# An antibody Fv against a Saccharospirillum DUF1653 protein

The surface covered by the binder took in several strands of the target, neighbouring loops with aromatic and charged side chains, part of a helix and the serine-rich tail. The target was a DUF1653 domain-containing protein from Saccharospirillum, and the binder was an antibody Fv. Nothing here was made or assayed; all structures and binding effects were computed.

Target: MGVSVAVVKPGIYQHFKGPTYRVIGLSRHSETEAPLVVYQCLYGDFDLWVRPLESFESQAEWEGEIVERFKWIQPLSEADWLALGKALASDSFSDSSNSEV

Starting Fv: VH: DVQLQESGPSLVKPSQTLSLTCSVTGDSITSDFWSWIRKFPGNRLEYMGYVMHRGRAVYNPSLKSRISITRDTSKNQYYLDLNSVTTEDTATYYCANYALGYWGQGTLVTVSA VL: DIVLTQSPATLSVTPGNSVSLSCRASQSATLAFHWYQQKSHESPRLLIKANNQLNSGIPSRFSGSGSGTDFTLSINSVETEDFGMYFCQQTSIFGNTFGGGTKLEIK

Predicted complex (target, then binder):
Amino acid sequence: MGVSVAVVKPGIYQHFKGPTYRVIGLSRHSETEAPLVVYQCLYGDFDLWVRPLESFESQAEWEGEIVERFKWIQPLSEADWLALGKALASDSFSDSSNSEV
Amino acid sequence: DVQLQESGPSLVKPSQTLSLTCSVTGDSITSDFWSWIRKFPGNRLEYMGYVMHRGRAVYNPSLKSRISITRDTSKNQYYLDLNSVTTEDTATYYCANYALGYWGQGTLVTVSA
Amino acid sequence: DIVLTQSPATLSVTPGNSVSLSCRASQSATLAFHWYQQKSHESPRLLIKANNQLNSGIPSRFSGSGSGTDFTLSINSVETEDFGMYFCQQTSIFGNTFGGGTKLEIK
Repeated sequence: MGVSVAVVKPGIYQHFKGPTYRVIGLSRHSETEAPLVVYQCLYGDFDLWVRPLESFESQAEWEGEIVERFKWIQPLSEADWLALGKALASDSFSDSSNSEV
Repeated sequence: DVQLQESGPSLVKPSQTLSLTCSVTGDSITSDFWSWIRKFPGNRLEYMGYVMHRGRAVYNPSLKSRISITRDTSKNQYYLDLNSVTTEDTATYYCANYALGYWGQGTLVTVSA
Repeated sequence: DIVLTQSPATLSVTPGNSVSLSCRASQSATLAFHWYQQKSHESPRLLIKANNQLNSGIPSRFSGSGSGTDFTLSINSVETEDFGMYFCQQTSIFGNTFGGGTKLEIK
């Protein structure tokens, strides 16, 4: 029996400080079943990361306002999906600053 | 809220290294990514590169052999070093946060014999 | 690199009229698109971020639109303070580039 996974819209999201990410989708932690958002940094080495769904959907205070931590900004074309996948495959396992956001 | 200020020489001779400092106030240098941009005579803007949270920098490929962007977290400053300059490097240099929402005032650097 | 071509190079307008500034990308690979204003002796000012989002403190007469290769900055009812240079900017896996600018001037 699988738990129905909430839908996270695929595409480009922007963190409230400016960095952008390709959200691929949701996954589940194999041991805890916790929902994790799978995303790729669109900076640095284009590394792939995961983040708990609750954290991904959380809000932040920025410039005196409550804002979305990650805001969907646009879809990706089929060509963009392919190109970003190639960038990941060629430069995987690099150090990213995402853990500091 | 966040304020940035460039400092450094206004005149650099060809073949030397252009070195600039950006002083950041109102935010910690470790809580954002920080950029360098330049504007040539004739109003052409060029994105030079940025430094990330852990100090690793990413550079415009056209500059990669000559550019270094570093930081000093204890001074809350980050730096631009551009080696082997020519008169083509004459420009106004800006520091800015990654999102380019906060900019320094800009500093004109002339490369001349 | 993705080349951004802004047109027209100069746009003359009477205050109170509306204008549209064009920015065209050499290919449809932009991951984020932004617009900036720069007045004489000032630093650039971010107007529109993430294609169509108005930056904090920017008047609502500014708006951004477009996708793919064609992007537009619209200014509804131009005011005298709006004259100056306007630049577009894109981010892609090929890097970050700016357009050549459009000068908005009084007619």

Binder residues are marked HC (heavy chain) or LC (light chain) and numbered sequentially along each chain; unmarked residues are the target's. Each mutant was built on and compared with the reference, the best design up to that point.

## 1. LC A50F

LC A50, in CDR-L2, rested against I73 on a target strand. With LC A50F, predicted affinity came out ahead of the starting design, and the mutant became the reference.

The ring kept I73 and reached Q14 and T20, probably covering strand surface that a methyl group left exposed. The gain came despite lost contacts, including the hydrogen bond from LC N51 to Q74.

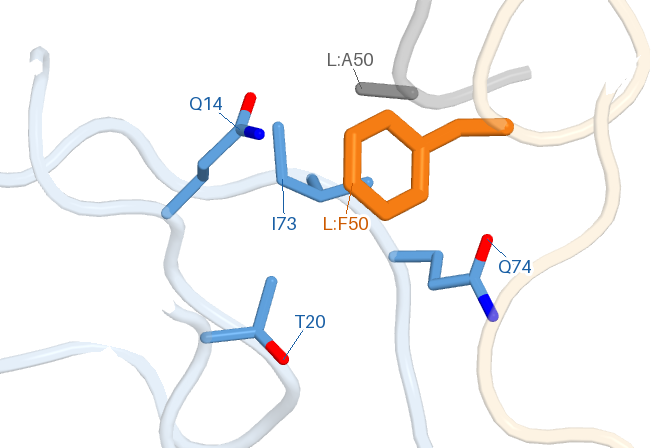
LC A50F beside target Q14, T20, I73 and Q74, with the old side chain gray, the new one orange and target residues blue. These views use one predicted model apiece and draw its polar contacts as dashes; the text counts only contacts that most of the models share.

## 2. HC Y102E/LC S92T

HC Y102, in CDR-H3, lay against E63 and hydrogen-bonded to it, while LC S92, in CDR-L3, had no lasting target contact. The pair was predicted to be affinity-reducing and was dropped.

Neither new residue held on to the target. Replacing a hydrogen-bond donor with an acid near E63 plausibly introduced repulsion, although the LC mutation may also have contributed.

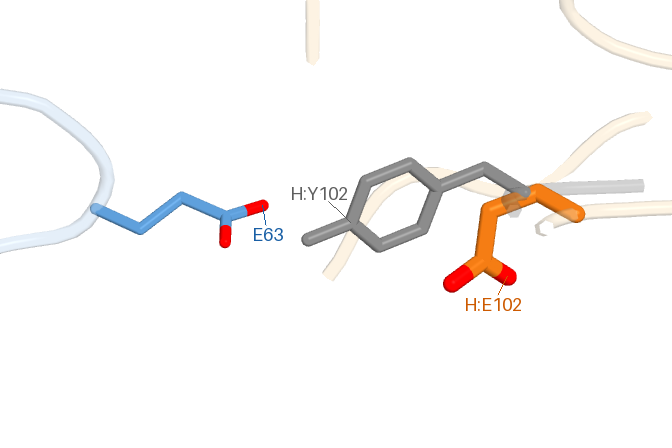
HC Y102E with target E63.

## 3. HC D32G/LC F50A

HC D32, in CDR-H1, leaned on K17, and LC F50 covered Q14, T20 and I73. The bottom line was far poorer predicted binding, so the reference stood.

The mutant could not be placed reliably on the target, leaving its contacts unknown. Removing the ring undid the earlier gain, and glycine may also have loosened CDR-H1.

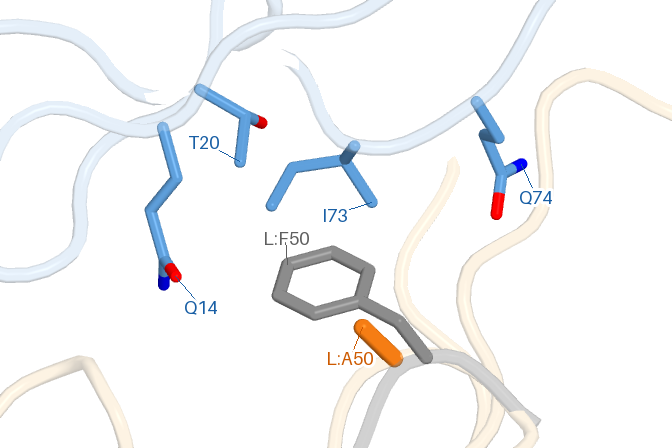
LC F50A, laid onto the reference pose, with target Q14, T20, I73 and Q74.

## 4. HC D32F

This mutation replaced only the aspartate that leaned on K17. Were the binder to take it on, the modelling said, binding would be about unchanged. The reference was kept.

HC F32 touched both K17 and W62, but K17 lost its salt bridge with HC D27 and a hydrogen bond with HC S31. New nonpolar contact seemed to offset the polar losses.

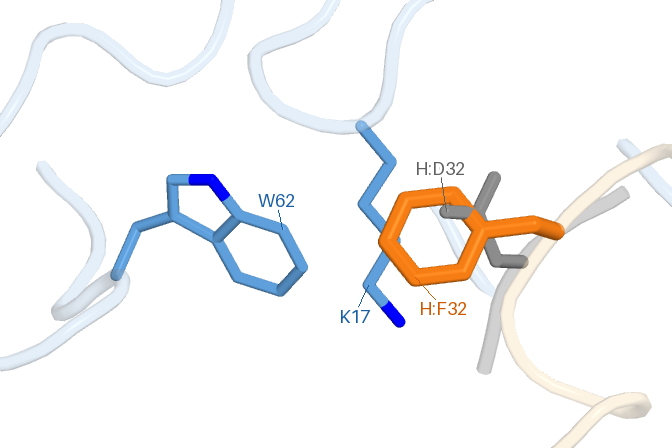
HC D32F with target K17 and W62.

## 5. HC D27E/HC S31E

In CDR-H1, HC D27 formed a salt bridge with K17 and touched W62, while HC S31 hydrogen-bonded to K17. For the binder carrying both glutamates, predicted association was disfavored relative to the reference, which stayed.

HC E31 took over the salt bridge, and HC E27 merely grazed W62. The shorter original side chains probably fitted around the lysine better, so extra negative charge was no substitute for geometry.

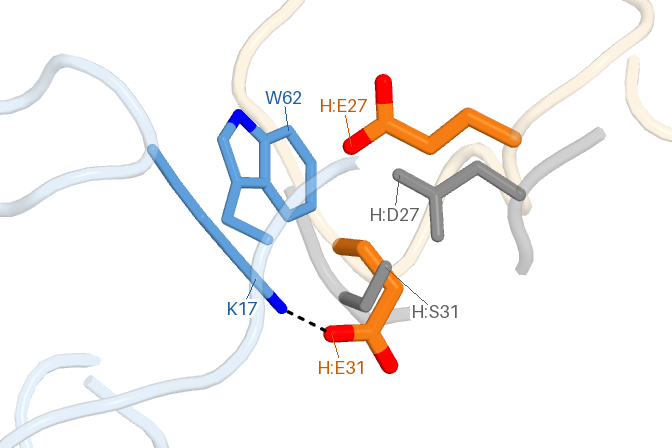
HC D27E/HC S31E with target K17 and W62.

## 6. LC A29G/LC S56R

LC A29, in CDR-L1, brushed D80 on the target helix, and LC S56, in CDR-L2, had no regular partner. Incorporating both mutations was predicted to boost affinity, and this mutant became the reference.

LC G29 still only brushed D80, whereas LC R56 formed a salt bridge with E63. A long cationic side chain reaching an acidic patch was the likelier explanation, but neither mutation was tried alone.

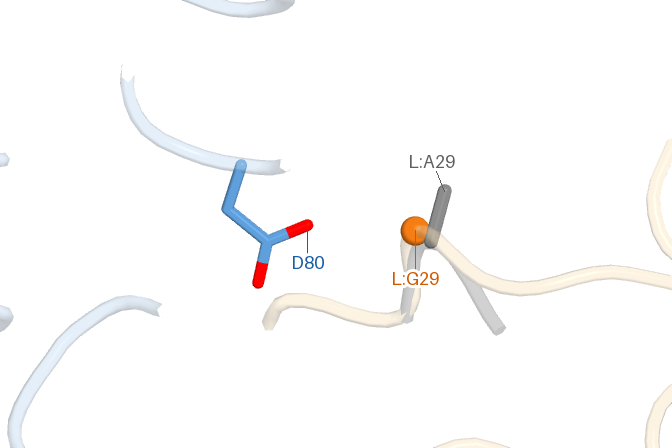
LC A29G with target D80.

## 7. HC D32Y/LC F50S

HC D32 again lay against K17, and LC F50 against Q14, T20 and I73. The mutant's predicted affinity came out far behind the reference, and it was discarded.

LC S50 hydrogen-bonded to Q14 and kept I73 but lost T20. HC Y32 touched K17 and P19, while K17 lost the same polar links as with HC D32F. Since that mutation had been roughly neutral, suspicion fell mainly on the missing LC ring, though the tyrosine was not tested separately.

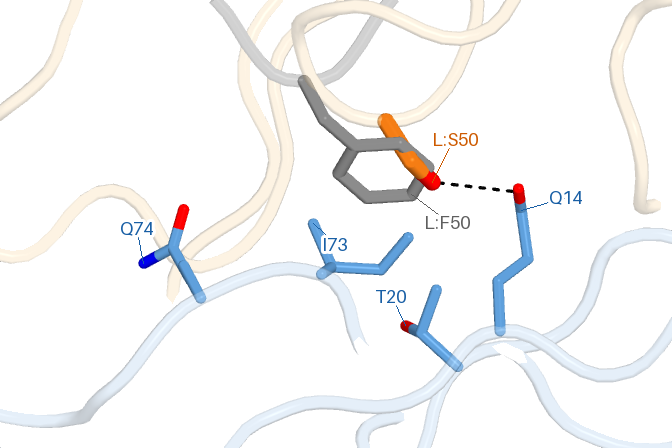
LC F50S with target Q14, T20, I73 and Q74.

## 8. LC F50A/LC Q53E

LC F50 spanned the Q14, T20 and I73 patch, while nearby LC Q53 only skimmed K71 and I73. This combination was computed to be affinity-reducing and was not kept.

LC E53 formed a salt bridge with K71, and hydrogen bonds to Q74 returned, but LC A50 reached only I73. These polar gains apparently could not replace the ring's coverage.

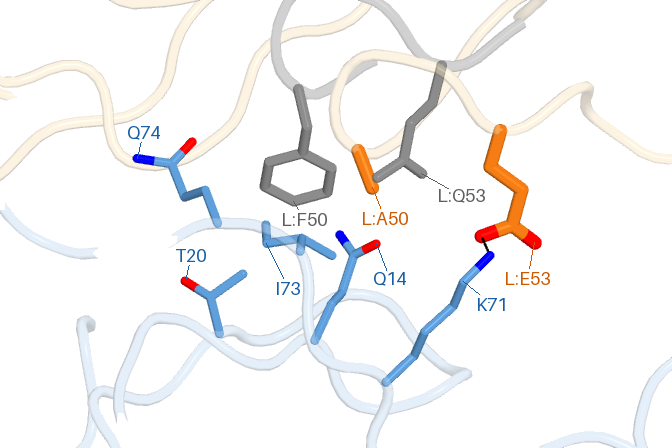
LC F50A/LC Q53E with target Q14, T20, K71, I73 and Q74.

## 9. LC T30S

LC T30, in CDR-L1, made only glancing contact with D80. The verdict on serine was poorer predicted binding, leaving the reference in place.

LC S30 had no persistent contact, and its neighbour LC L31 traded L84 for L42. Threonine's branched side chain may have helped position the loop, but the direct contacts explained little.

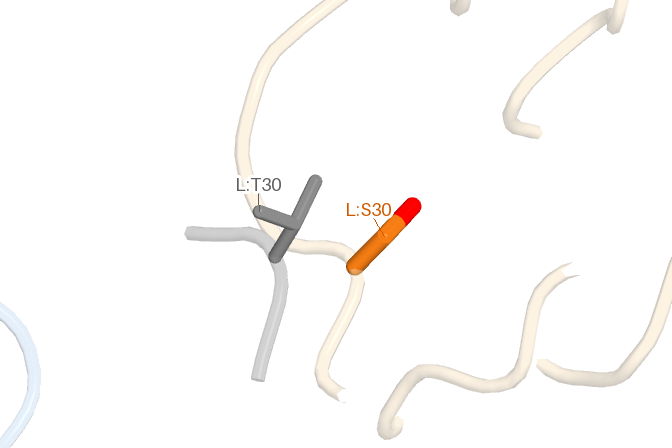
LC T30S, with no target residue close enough to be drawn.

## 10. HC Y50M

HC Y50, in CDR-H2, lay against Y43 and hydrogen-bonded to the backbone of G44. Were methionine to replace it, the expected result would be a loss of binding, so tyrosine stayed.

HC M50 still touched Y43 but had no hydroxyl for G44, and HC M52 also lost contact with that glycine. This target loop seemed to favor a side chain offering both a ring and a hydrogen bond.

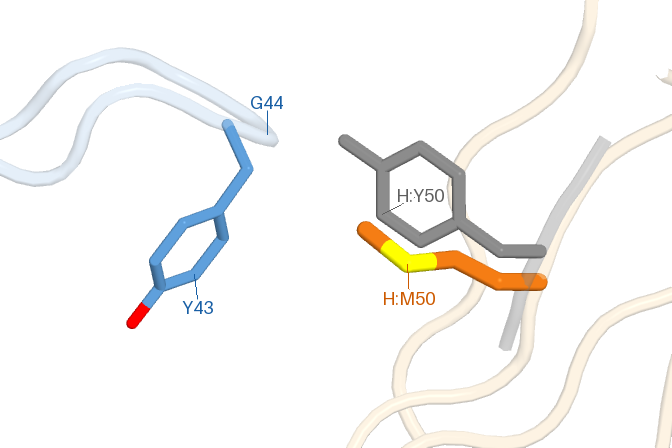
HC Y50M with target Y43 and G44.

## 11. HC S31A/LC F50L

HC S31 hydrogen-bonded to K17 through both backbone and side chain, and LC F50 contacted Q14, T20 and I73. For this double mutant, modelled association was less favorable than for the reference, which was retained.

HC A31 kept only the backbone bond, and LC L50 kept Q14 and I73 but missed T20. Either loss could have mattered, though every replacement of LC F50 that could be placed had given up T20.

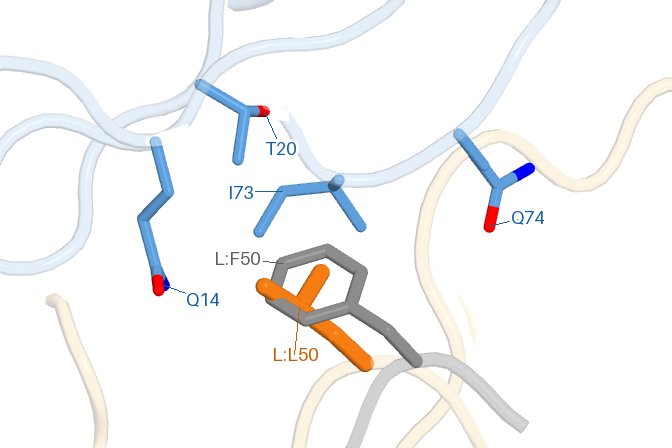
LC F50L with target Q14, T20, I73 and Q74.

## 12. HC M52S/HC R56S

In CDR-H2, HC M52 sat against Y43 and G44, and HC R56 formed a salt bridge with D45. Incorporating both serines was predicted to reduce affinity sharply, and they were rejected.

HC S52 made no lasting contact, and HC S56 only grazed N98 in the tail. Serine was probably too short at these sites, removing nonpolar cover and a charge pair from the same target loop. Their separate costs were unknown.

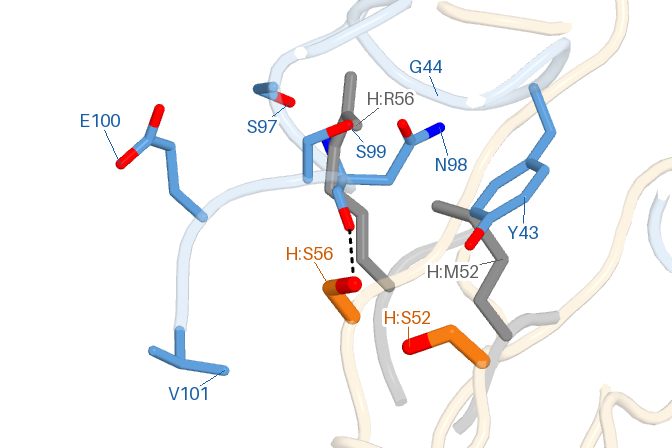
HC M52S/HC R56S with target Y43, G44 and S97 through V101.

## 13. HC F33L

HC F33, in CDR-H1, contacted P19 and Y43. With leucine there, predicted affinity came out ahead, and the mutant became the reference.

HC L33 kept Y43 but gave up P19, and CDR-H1 lost some contact with K17. Elsewhere, HC A99 met G18 and LC R56 gained a salt bridge with E65. The compact side chain may have let the Fv settle differently, since its own contacts did not explain the gain.

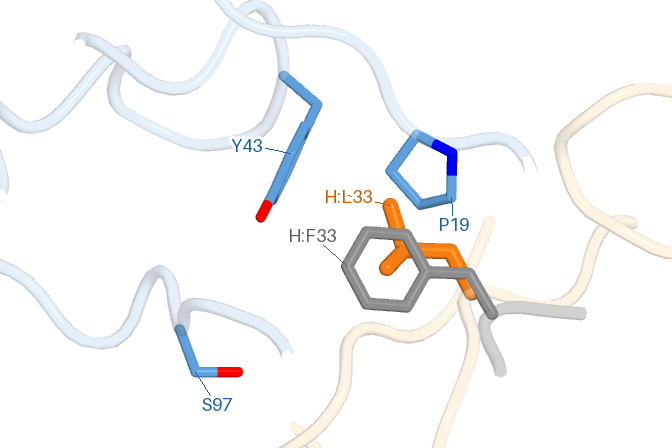
HC F33L with target P19, Y43 and S97.

## 14. HC L33M/HC A99I

HC L33 touched Y43, and HC A99, in CDR-H3, touched G18. Together the mutations were predicted to be affinity-reducing, and neither was carried forward.

HC M33 reached P19 as well as Y43, and HC I99 still met G18, but LC R56 lost its salt bridge with E65. A longer or bulkier side chain may have disturbed the close fit, though which one was responsible remained open.

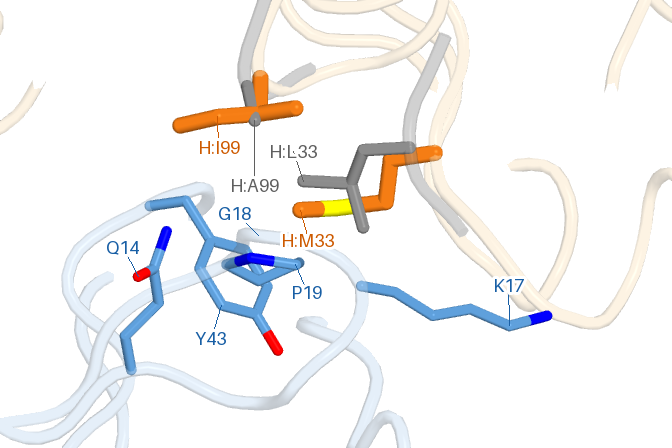
HC L33M/HC A99I with target Q14, K17, G18, P19 and Y43.

## 15. LC S92E

LC S92, in CDR-L3, was by now just touching F46. The bottom line for glutamate was poorer predicted binding, so serine remained.

LC E92 found no stable partner, and contacts between LC L31 and L84 and between HC D27 and W62 disappeared. The earlier mutant containing LC S92T had also fallen behind, so a small residue may have suited this position, but the contacts gave no clear cause.

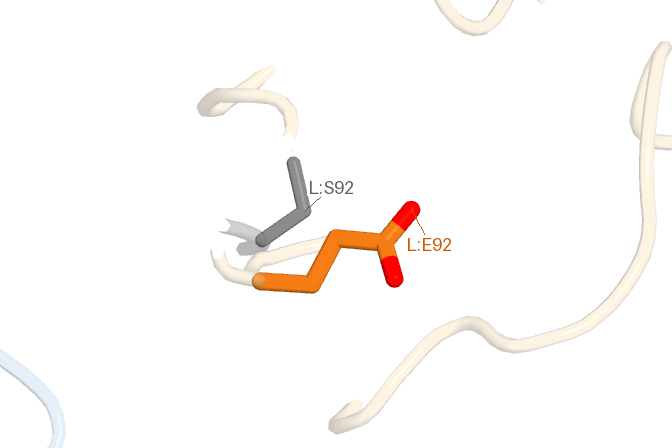
LC S92E, with no target residue near enough to be shown.

## What the predictions favored

The best design was mutant 13, which carried HC F33L and LC A29G/A50F/S56R. Its predicted binding was far better than that of the starting Fv, and its interface was modelled with confidence.

Final Fv: VH: DVQLQESGPSLVKPSQTLSLTCSVTGDSITSDLWSWIRKFPGNRLEYMGYVMHRGRAVYNPSLKSRISITRDTSKNQYYLDLNSVTTEDTATYYCANYALGYWGQGTLVTVSA VL: DIVLTQSPATLSVTPGNSVSLSCRASQSGTLAFHWYQQKSHESPRLLIKFNNQLNRGIPSRFSGSGSGTDFTLSINSVETEDFGMYFCQQTSIFGNTFGGGTKLEIK

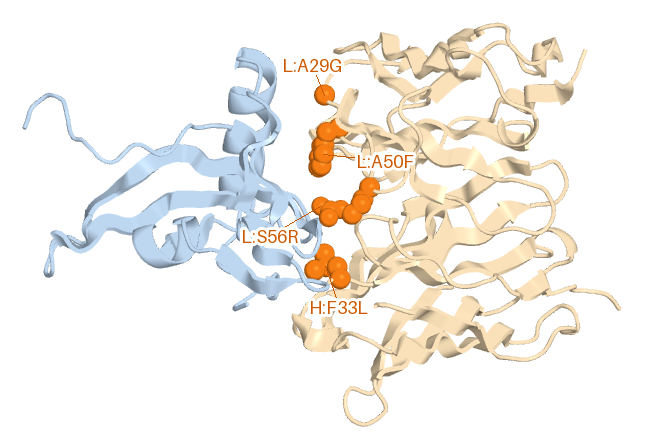
The final complex, with the target pale blue, the binder pale orange and side chains that differ from the start as orange spheres.

On the target strands, the predictions favored phenylalanine at LC 50, covering Q14, T20 and I73. Around Y43, G44 and D45, they favored tyrosine at HC 50 and leucine at HC 33 and, on evidence from a double mutant, methionine at HC 52 with arginine at HC 56.

Paired mutations also suggested keeping the short polar HC D27 and HC S31 at K17, and facing the acidic E63 and E65 with a hydrogen-bond donor at HC 102 and a cation at LC 56. Nonpolar LC L31 and LC I93 met the helix at L84 in the final model, though neither was mutated.

The predictions argued against shrinking LC 50, stripping the CDR-H2 side chains, placing an acid near E63 and, more tentatively, adding bulk around HC 33 and HC 99. Even the lightly engaged LC T30 and LC S92 were best left alone, and a new salt bridge did not help when it came at the cost of an existing fit.